User: Which surface of the target, a phosphoesterase from Bacillota, does this 92-residue minibinder cover?

Target: MRVLVMSDSHGGLSEIRLAARAAGEIDCALHLGDFAGDARALASLLKAPVHAVRGNCDASPGYETEKVVTLAGARIFMTHGHLYGVKSGVWALAERAEALGCAAALYGHTHVSSVAAQGPMLLVNPGSPSRPVLGRKRSVAVLEIENGDVRPRIITF

Starting binder: RKRYRFLAQPVPEDDEDIDVSARELRRVAAEAEREILRALASGLPDSAEVEVDADGLRVVRVRTRAEGEGEFIVFDADAPIPKLVFTFQQID

Modelled complex:
Amino acid sequence: MRVLVMSDSHGGLSEIRLAARAAGEIDCALHLGDFAGDARALASLLKAPVHAVRGNCDASPGYETEKVVTLAGARIFMTHGHLYGVKSGVWALAERAEALGCAAALYGHTHVSSVAAQGPMLLVNPGSPSRPVLGRKRSVAVLEIENGDVRPRIITF
Amino acid sequence: RKRYRFLAQPVPEDDEDIDVSARELRRVAAEAEREILRALASGLPDSAEVEVDADGLRVVRVRTRAEGEGEFIVFDADAPIPKLVFTFQQID
Repeated sequence: MRVLVMSDSHGGLSEIRLAARAAGEIDCALHLGDFAGDARALASLLKAPVHAVRGNCDASPGYETEKVVTLAGARIFMTHGHLYGVKSGVWALAERAEALGCAAALYGHTHVSSVAAQGPMLLVNPGSPSRPVLGRKRSVAVLEIENGDVRPRIITF
Repeated sequence: RKRYRFLAQPVPEDDEDIDVSARELRRVAAEAEREILRALASGLPDSAEVEVDADGLRVVRVRTRAEGEGEFIVFDADAPIPKLVFTFQQID
């Protein structure tokens, strides 16, 4: 199962389209907010289901601030990360995801891609497809998931 | 007894995309954590570079950033993963 993870797309429809092309074939997508509404454009492009959470720039009450999704046997924690102070470190995020029994925690907010592990917990930030931090490339993540095993990739473009 | 938490980050070479086996990352990270805990318990100098070789791993302590915090660099020549930077922090 191939899962696209996108965050902080900030209404950049051209960049969302480029990211979808760079990711290749996708079975499902996860959007981590800023803007959660970009999930609609992403769903249309991929012709695949999209789950979304609300970021700090999202005003819509129609999206939750965090979710757990189960994909191909893996429990995955989704949050934008602003409520966990991810600009100062990921310890609080990792603790929450661990308490919820997740194999992976996905976050954004920093616009900087990252893959890390804390014990058995994978922590993945896809970066931003449209607004990377100065000096960084545009990016998304792809998770390859089989039998509960999550293999993260950062795709720059 | 001092307790630590760790964050292991793969560092790919030369602007490569990150593509890492989660199983291998977790395996190497768990082995490295054990060796780092032993090194910290033995009282190694905070500012010294130390190579600890166990089971094909090479652990190099790079620096201590603050009391109970620092980084280690881990290499595993036999695993298809990039080098890892381990950030550690004392929690109690």

Expert: Mostly exposed strands and a neighbouring helix. The binder's first strand pairs with target A117 and reaches W91 on that helix, its second pairs with I154, and its helix lies over L122, V150 and P120. All structures and outcomes here are computed, with no affinity measured.

User: Is the binder mutation F6→Y a predicted gain in affinity?

Expert: No, predicted affinity drops. F6, on the first strand, only grazes target W91, A117 and Q118, yet adding a hydroxyl leaves the complex without a reliable pose. Such faint contacts don't explain the loss.

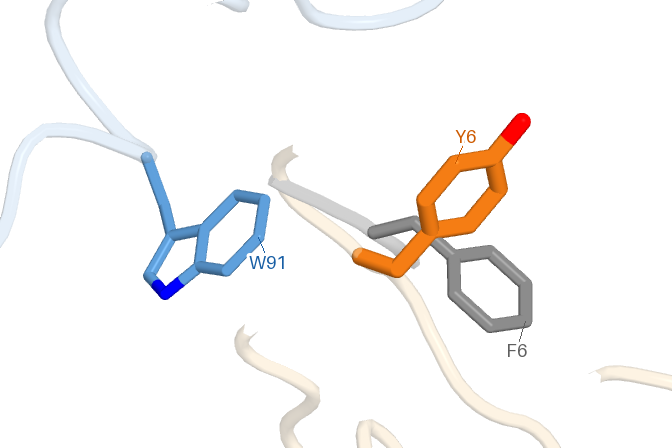
F6→Y beside target W91, with the old side chain gray, the new one orange and target residues blue. In every panel, a dashed line is a polar contact in that particular model; only those that persist from model to model count as bonds in the text.

User: Going by the predictions, would I regret ordering E16→D/D17→E?

Expert: No, predicted binding improves. In this loop, position 16 has no stable contact either way. D17 merely brushes target I154 and T156, whereas the longer E17 packs against R153, I154 and I155 and forms a salt bridge with R153. Binder Q89 also meets target W91. Extra reach may help, though the mutations come together. Both carry forward.

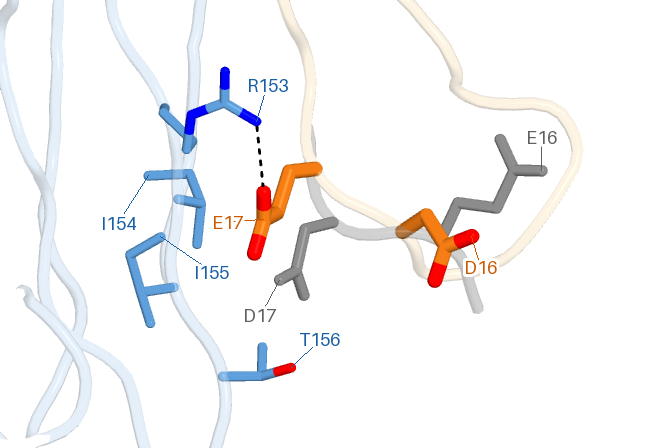
E16→D/D17→E with target R153, I154, I155 and T156.

User: Is P10→Q expected to strengthen binding?

Expert: No, it probably weakens it. Glutamine supplies the backbone NH that proline lacks and hydrogen-bonds to target V115, but the packing on V115 goes. So do binder D19's salt bridge to R153 and A22's backbone bond to V150. The new bond apparently cannot cover those losses.

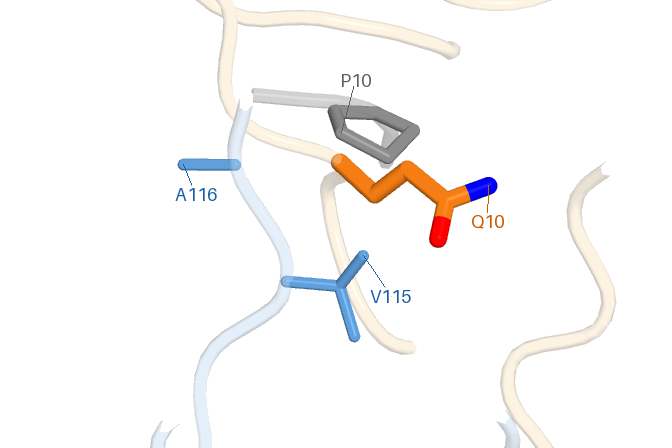
P10→Q with target V115 and A116.

User: Could L7→D cost the binder some of its modelled grip?

Expert: Yes, the predicted grip loosens. L7 rests on a hydrophobic patch, target V90, W91 and A116. Aspartate instead hydrogen-bonds to Q118, the binder shifts, and its R5 loses the salt bridge to target E95. A charge probably suits this patch poorly.

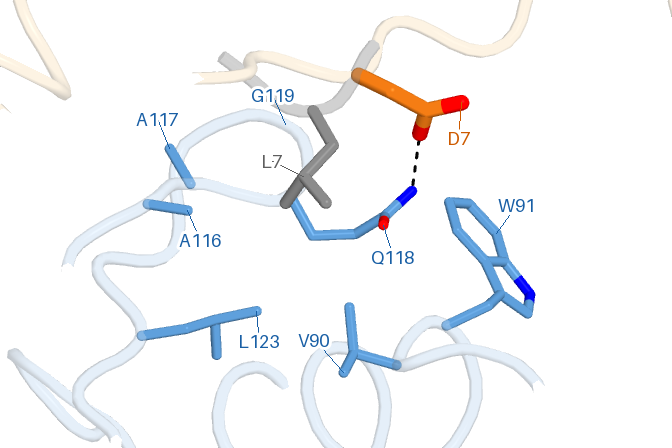
L7→D with target V90, W91, A116 and Q118.

User: Determine whether predicted binding rises after F6→I/D19→Y.

Expert: No, it falls sharply, and no dependable pose emerges. D19, on the second strand, forms salt bridges with target R151 and R153, which neutral tyrosine cannot do. That is a plausible cause, but F6 changes too.

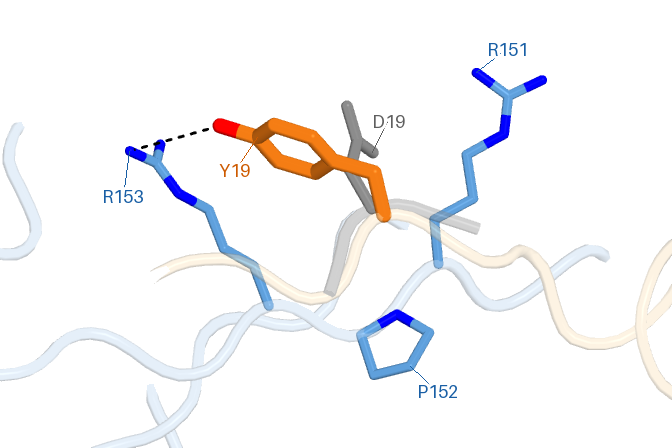
D19→Y with target R151, P152 and R153.

User: Claim: V20→H/R26→N and the best design so far have about equal predicted binding. True?

Expert: False; the mutant is predicted to bind worse. Position 20 just skims target R151 and P152 either way. On the binder's helix, N26 keeps arginine's packing on P120 and adds contact with G119 and a hydrogen bond to P120's backbone. Binder R5 loses its bridge to E95, but neither mutation can be singled out.

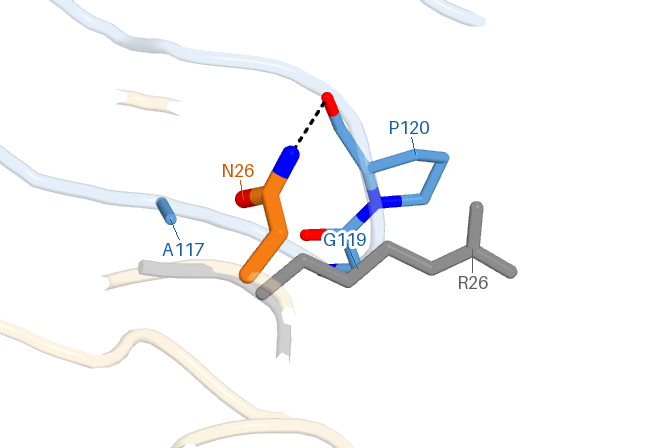
R26→N with target A117, G119 and P120.

User: Does F6→Q come out as a gain in computed affinity?

Expert: No, it is a large predicted loss, with the binder's placement uncertain. F6 hardly engages the target, so it may instead support the binder's own fold, a job polar glutamine could do badly.

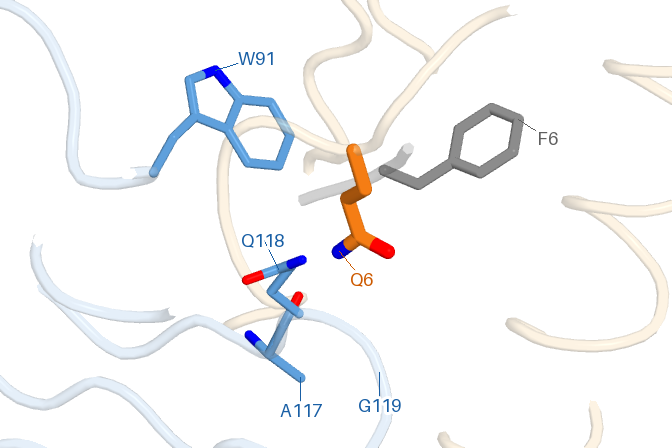
F6→Q laid onto the earlier design's pose, with target W91, A117, Q118 and G119.

User: Would the predictions make me regret R26→L?

Expert: No, modelled binding improves. Leucine packs on target P120 as arginine does, and a nonpolar side chain plausibly suits that ring better. Nearby, binder A22 gains packing on V150 and R23 a backbone hydrogen bond to D149, though Q89 leaves W91 and D19 loses its backbone bond to R151. L26 is kept.

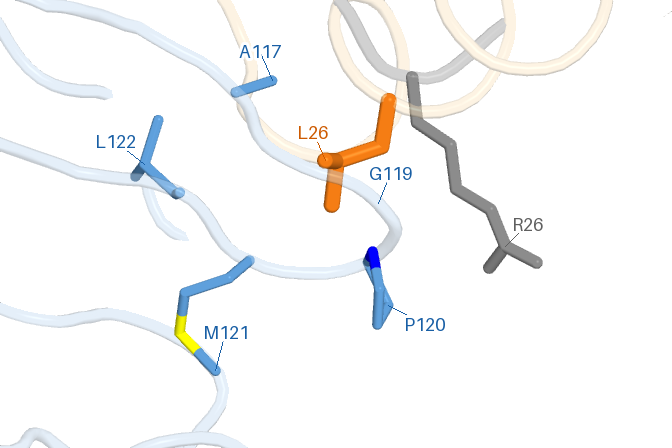
R26→L with target P120, M121 and L122.

User: With L26 in place, is F6→Y likely to strengthen binding?

Expert: No, it is predicted to weaken it greatly. Again, phenylalanine's light touch near target W91 gives way to an unresolved pose. Perhaps the hydroxyl is hard to accommodate within the binder.

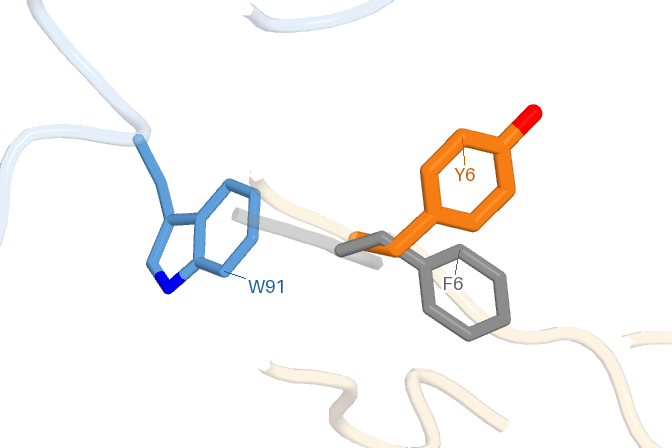
F6→Y beside target W91.

User: Could E17→R/D19→K loosen the predicted grip?

Expert: Yes, the modelled grip loosens greatly. E17 pairs with target R153, and D19 with R151 and R153; neither replacement holds a contact. Binder A22 also leaves V150. Positive charges facing arginines probably repel, although each mutation's share is unknown.

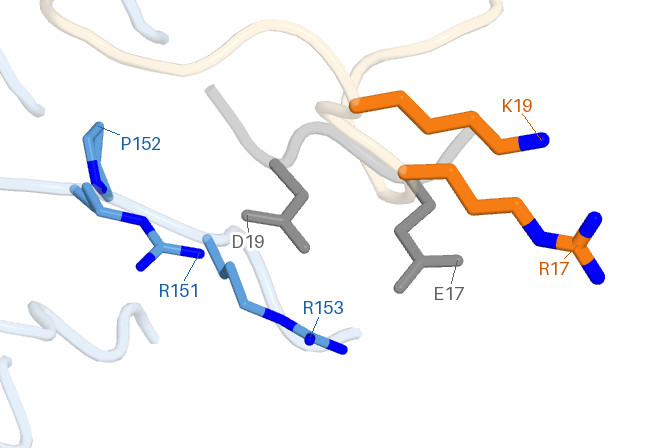
E17→R/D19→K with target R151, P152 and R153.

User: Does computed binding rise after L7→H/D19→E?

Expert: No, it falls steeply, leaving no trustworthy pose. Histidine brings a polar ring where leucine meets target W91 and A116, while glutamate keeps the charge facing R151 and R153 but lengthens its reach. Either could be responsible.

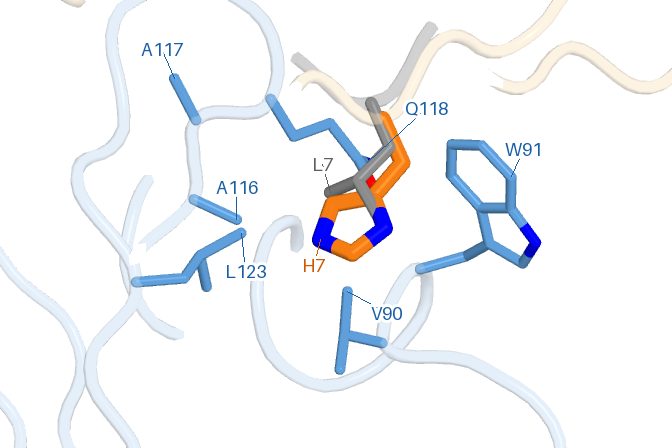
L7→H with target V90, W91 and A116.

User: True or false: D16→E and the best design so far are predicted to bind about equally.

Expert: True, about equally in the prediction. D16 only brushes target K137, and E16 has no lasting contact. This reversal hints that D17→E drives the earlier paired gain. D16 stays.

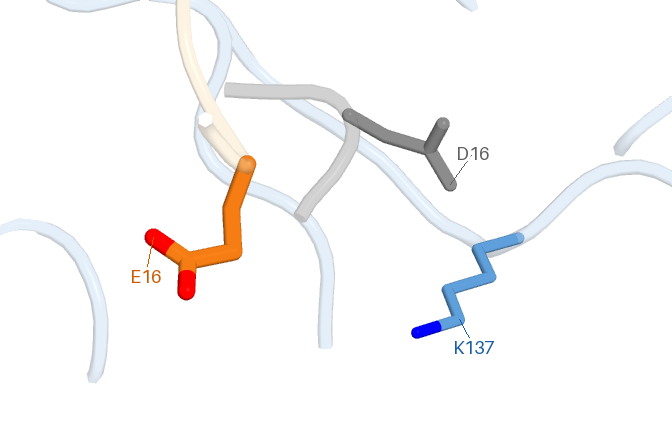
D16→E near target K137.

User: Is L7→Y/R23→H a predicted affinity gain?

Expert: No, predicted affinity drops a long way. Y7 packs on target V90 and A116 and hydrogen-bonds to S114, but gives up W91. On the binder's helix, H23 still touches target D149 but lacks arginine's salt bridge and backbone bond to it. Binder E17 also loses its bridge to R153. Both mutations may contribute.

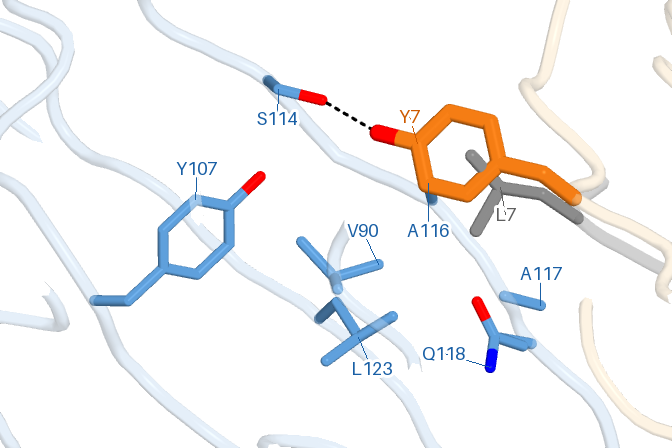
L7→Y with target V90, S114 and A116.

User: Is P10→V an order I'd regret, judging by the predictions?

Expert: No, binding is predicted to improve. Valine makes the backbone hydrogen bond to target V115 and, unlike glutamine, preserves the packing. That combination, from a residue well suited to strands, is the likely advantage. Binder D15 and D16 gain hydrogen bonds to T156 and K137, although E17 loses its R153 bridge and R23 some contact with D149. V10 carries forward.

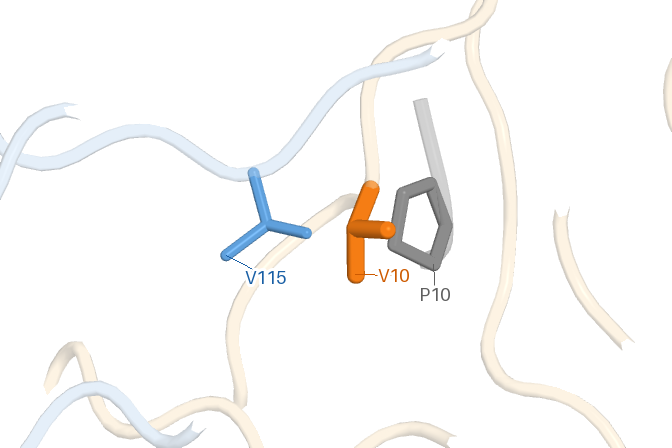
P10→V against target V115.

User: Is L7→V/A77→P expected to strengthen binding?

Expert: Yes, that is the prediction. V7 stays on target V90 and W91 and trades A116 for Q118, while binder L25 picks up A116 and D15 gains a salt bridge to K137. Loop position 77 has no steady contact before or after. Valine may fit the patch better, or proline may stiffen the binder. Both are retained.

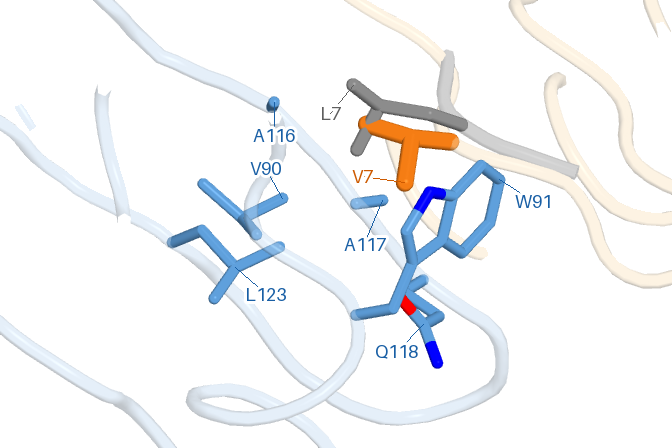
L7→V with target V90, W91, A116 and Q118.

User: Could F6→M/E51→L cost any modelled grip?

Expert: No, the predicted grip stays about the same. M6 grazes the same target residues as phenylalanine, and loop position 51 makes no stable contact either way. Flexible, nonpolar methionine may substitute for the ring, unless L51 masks a cost. Neither is adopted.

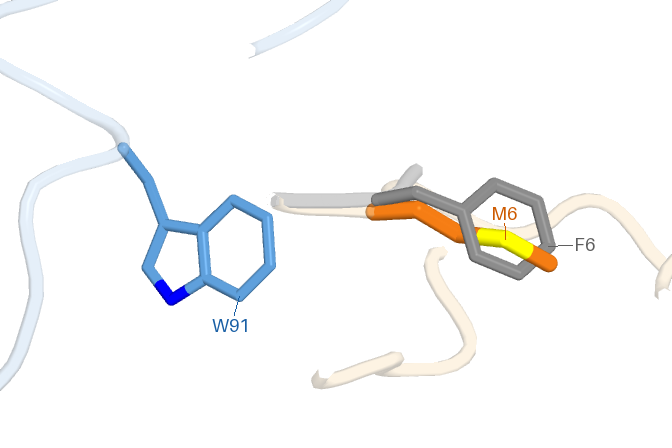
F6→M beside target W91.

User: Determine whether predicted binding rises with D19→F.

Expert: No, it falls heavily. Phenylalanine still packs on target R153, but the salt bridges to R151 and R153 vanish, along with hydrogen bonds from binder D15, D16 and E17. This lone mutation suggests that packing cannot replace the charge.

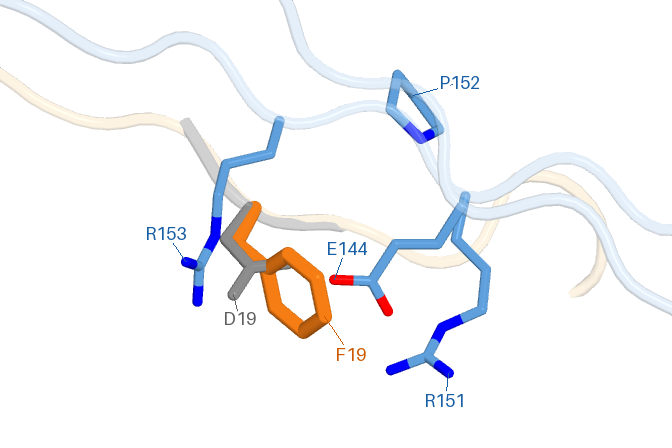
D19→F with target R151, P152 and R153.

User: Claim: L25→A matches the best design so far in predicted binding. True or false?

Expert: False; its predicted binding is far worse. L25 reaches from the binder's helix to target A116 and A117, and alanine falls short. Binder V10 also loses its packing on V115, and D15 and D16 lose hydrogen bonds, suggesting that leucine braces the wider interface.

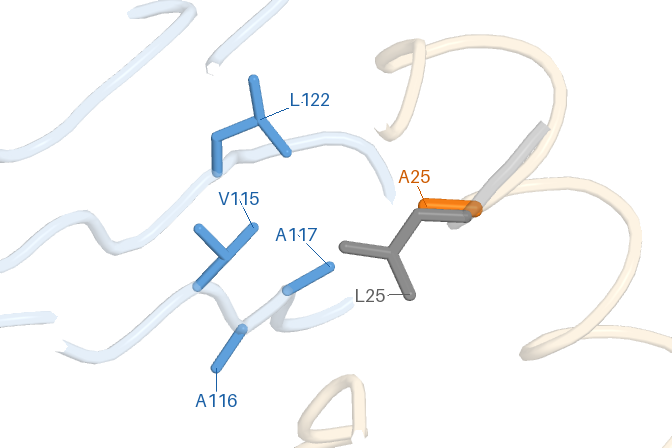
L25→A with target V115, A116, A117 and L122.

User: Which design comes out best overall?

Expert: The one carrying L7→V/P10→V/E16→D/D17→E/R26→L/A77→P. It has a confidently modelled interface and is predicted to bind far better than the start.

Final binder: RKRYRFVAQVVPEDDDEIDVSARELLRVAAEAEREILRALASGLPDSAEVEVDADGLRVVRVRTRAEGEGEFIVFDPDAPIPKLVFTFQQID

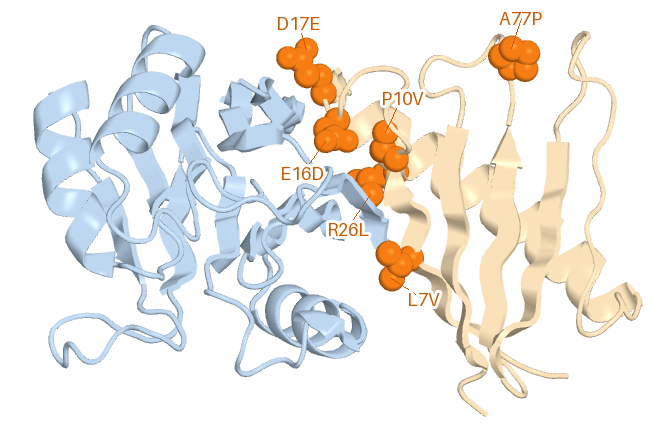
The whole final complex, with the target pale blue, the binder pale orange and side chains that differ from the start as orange spheres.

User: What does this target want from a binder?

Expert: The predictions favor backbone pairing backed by nonpolar packing. Binder A8 and V10 pair with target A117 and V115, while I18, V20 and A22 pair with I154, P152 and V150. They favor valine at 10, an aliphatic side chain at 7 against target V90 and W91, leucine at 25 over A116 and A117, and leucine at 26 on P120.

Around that core, they favor complementary charges: above all binder D19 facing target R151 and R153, with acidic residues at 15 to 17 near R136, K137 and T156. Binder R5 meets E95, and R23 meets D149.

They disfavor aspartate at 7, glutamine at 10, shrinking L25 and removing the negative charge at 19. Position 6 is best left as phenylalanine, or possibly methionine: despite its scant target contact, tyrosine and glutamine there both weaken predicted binding.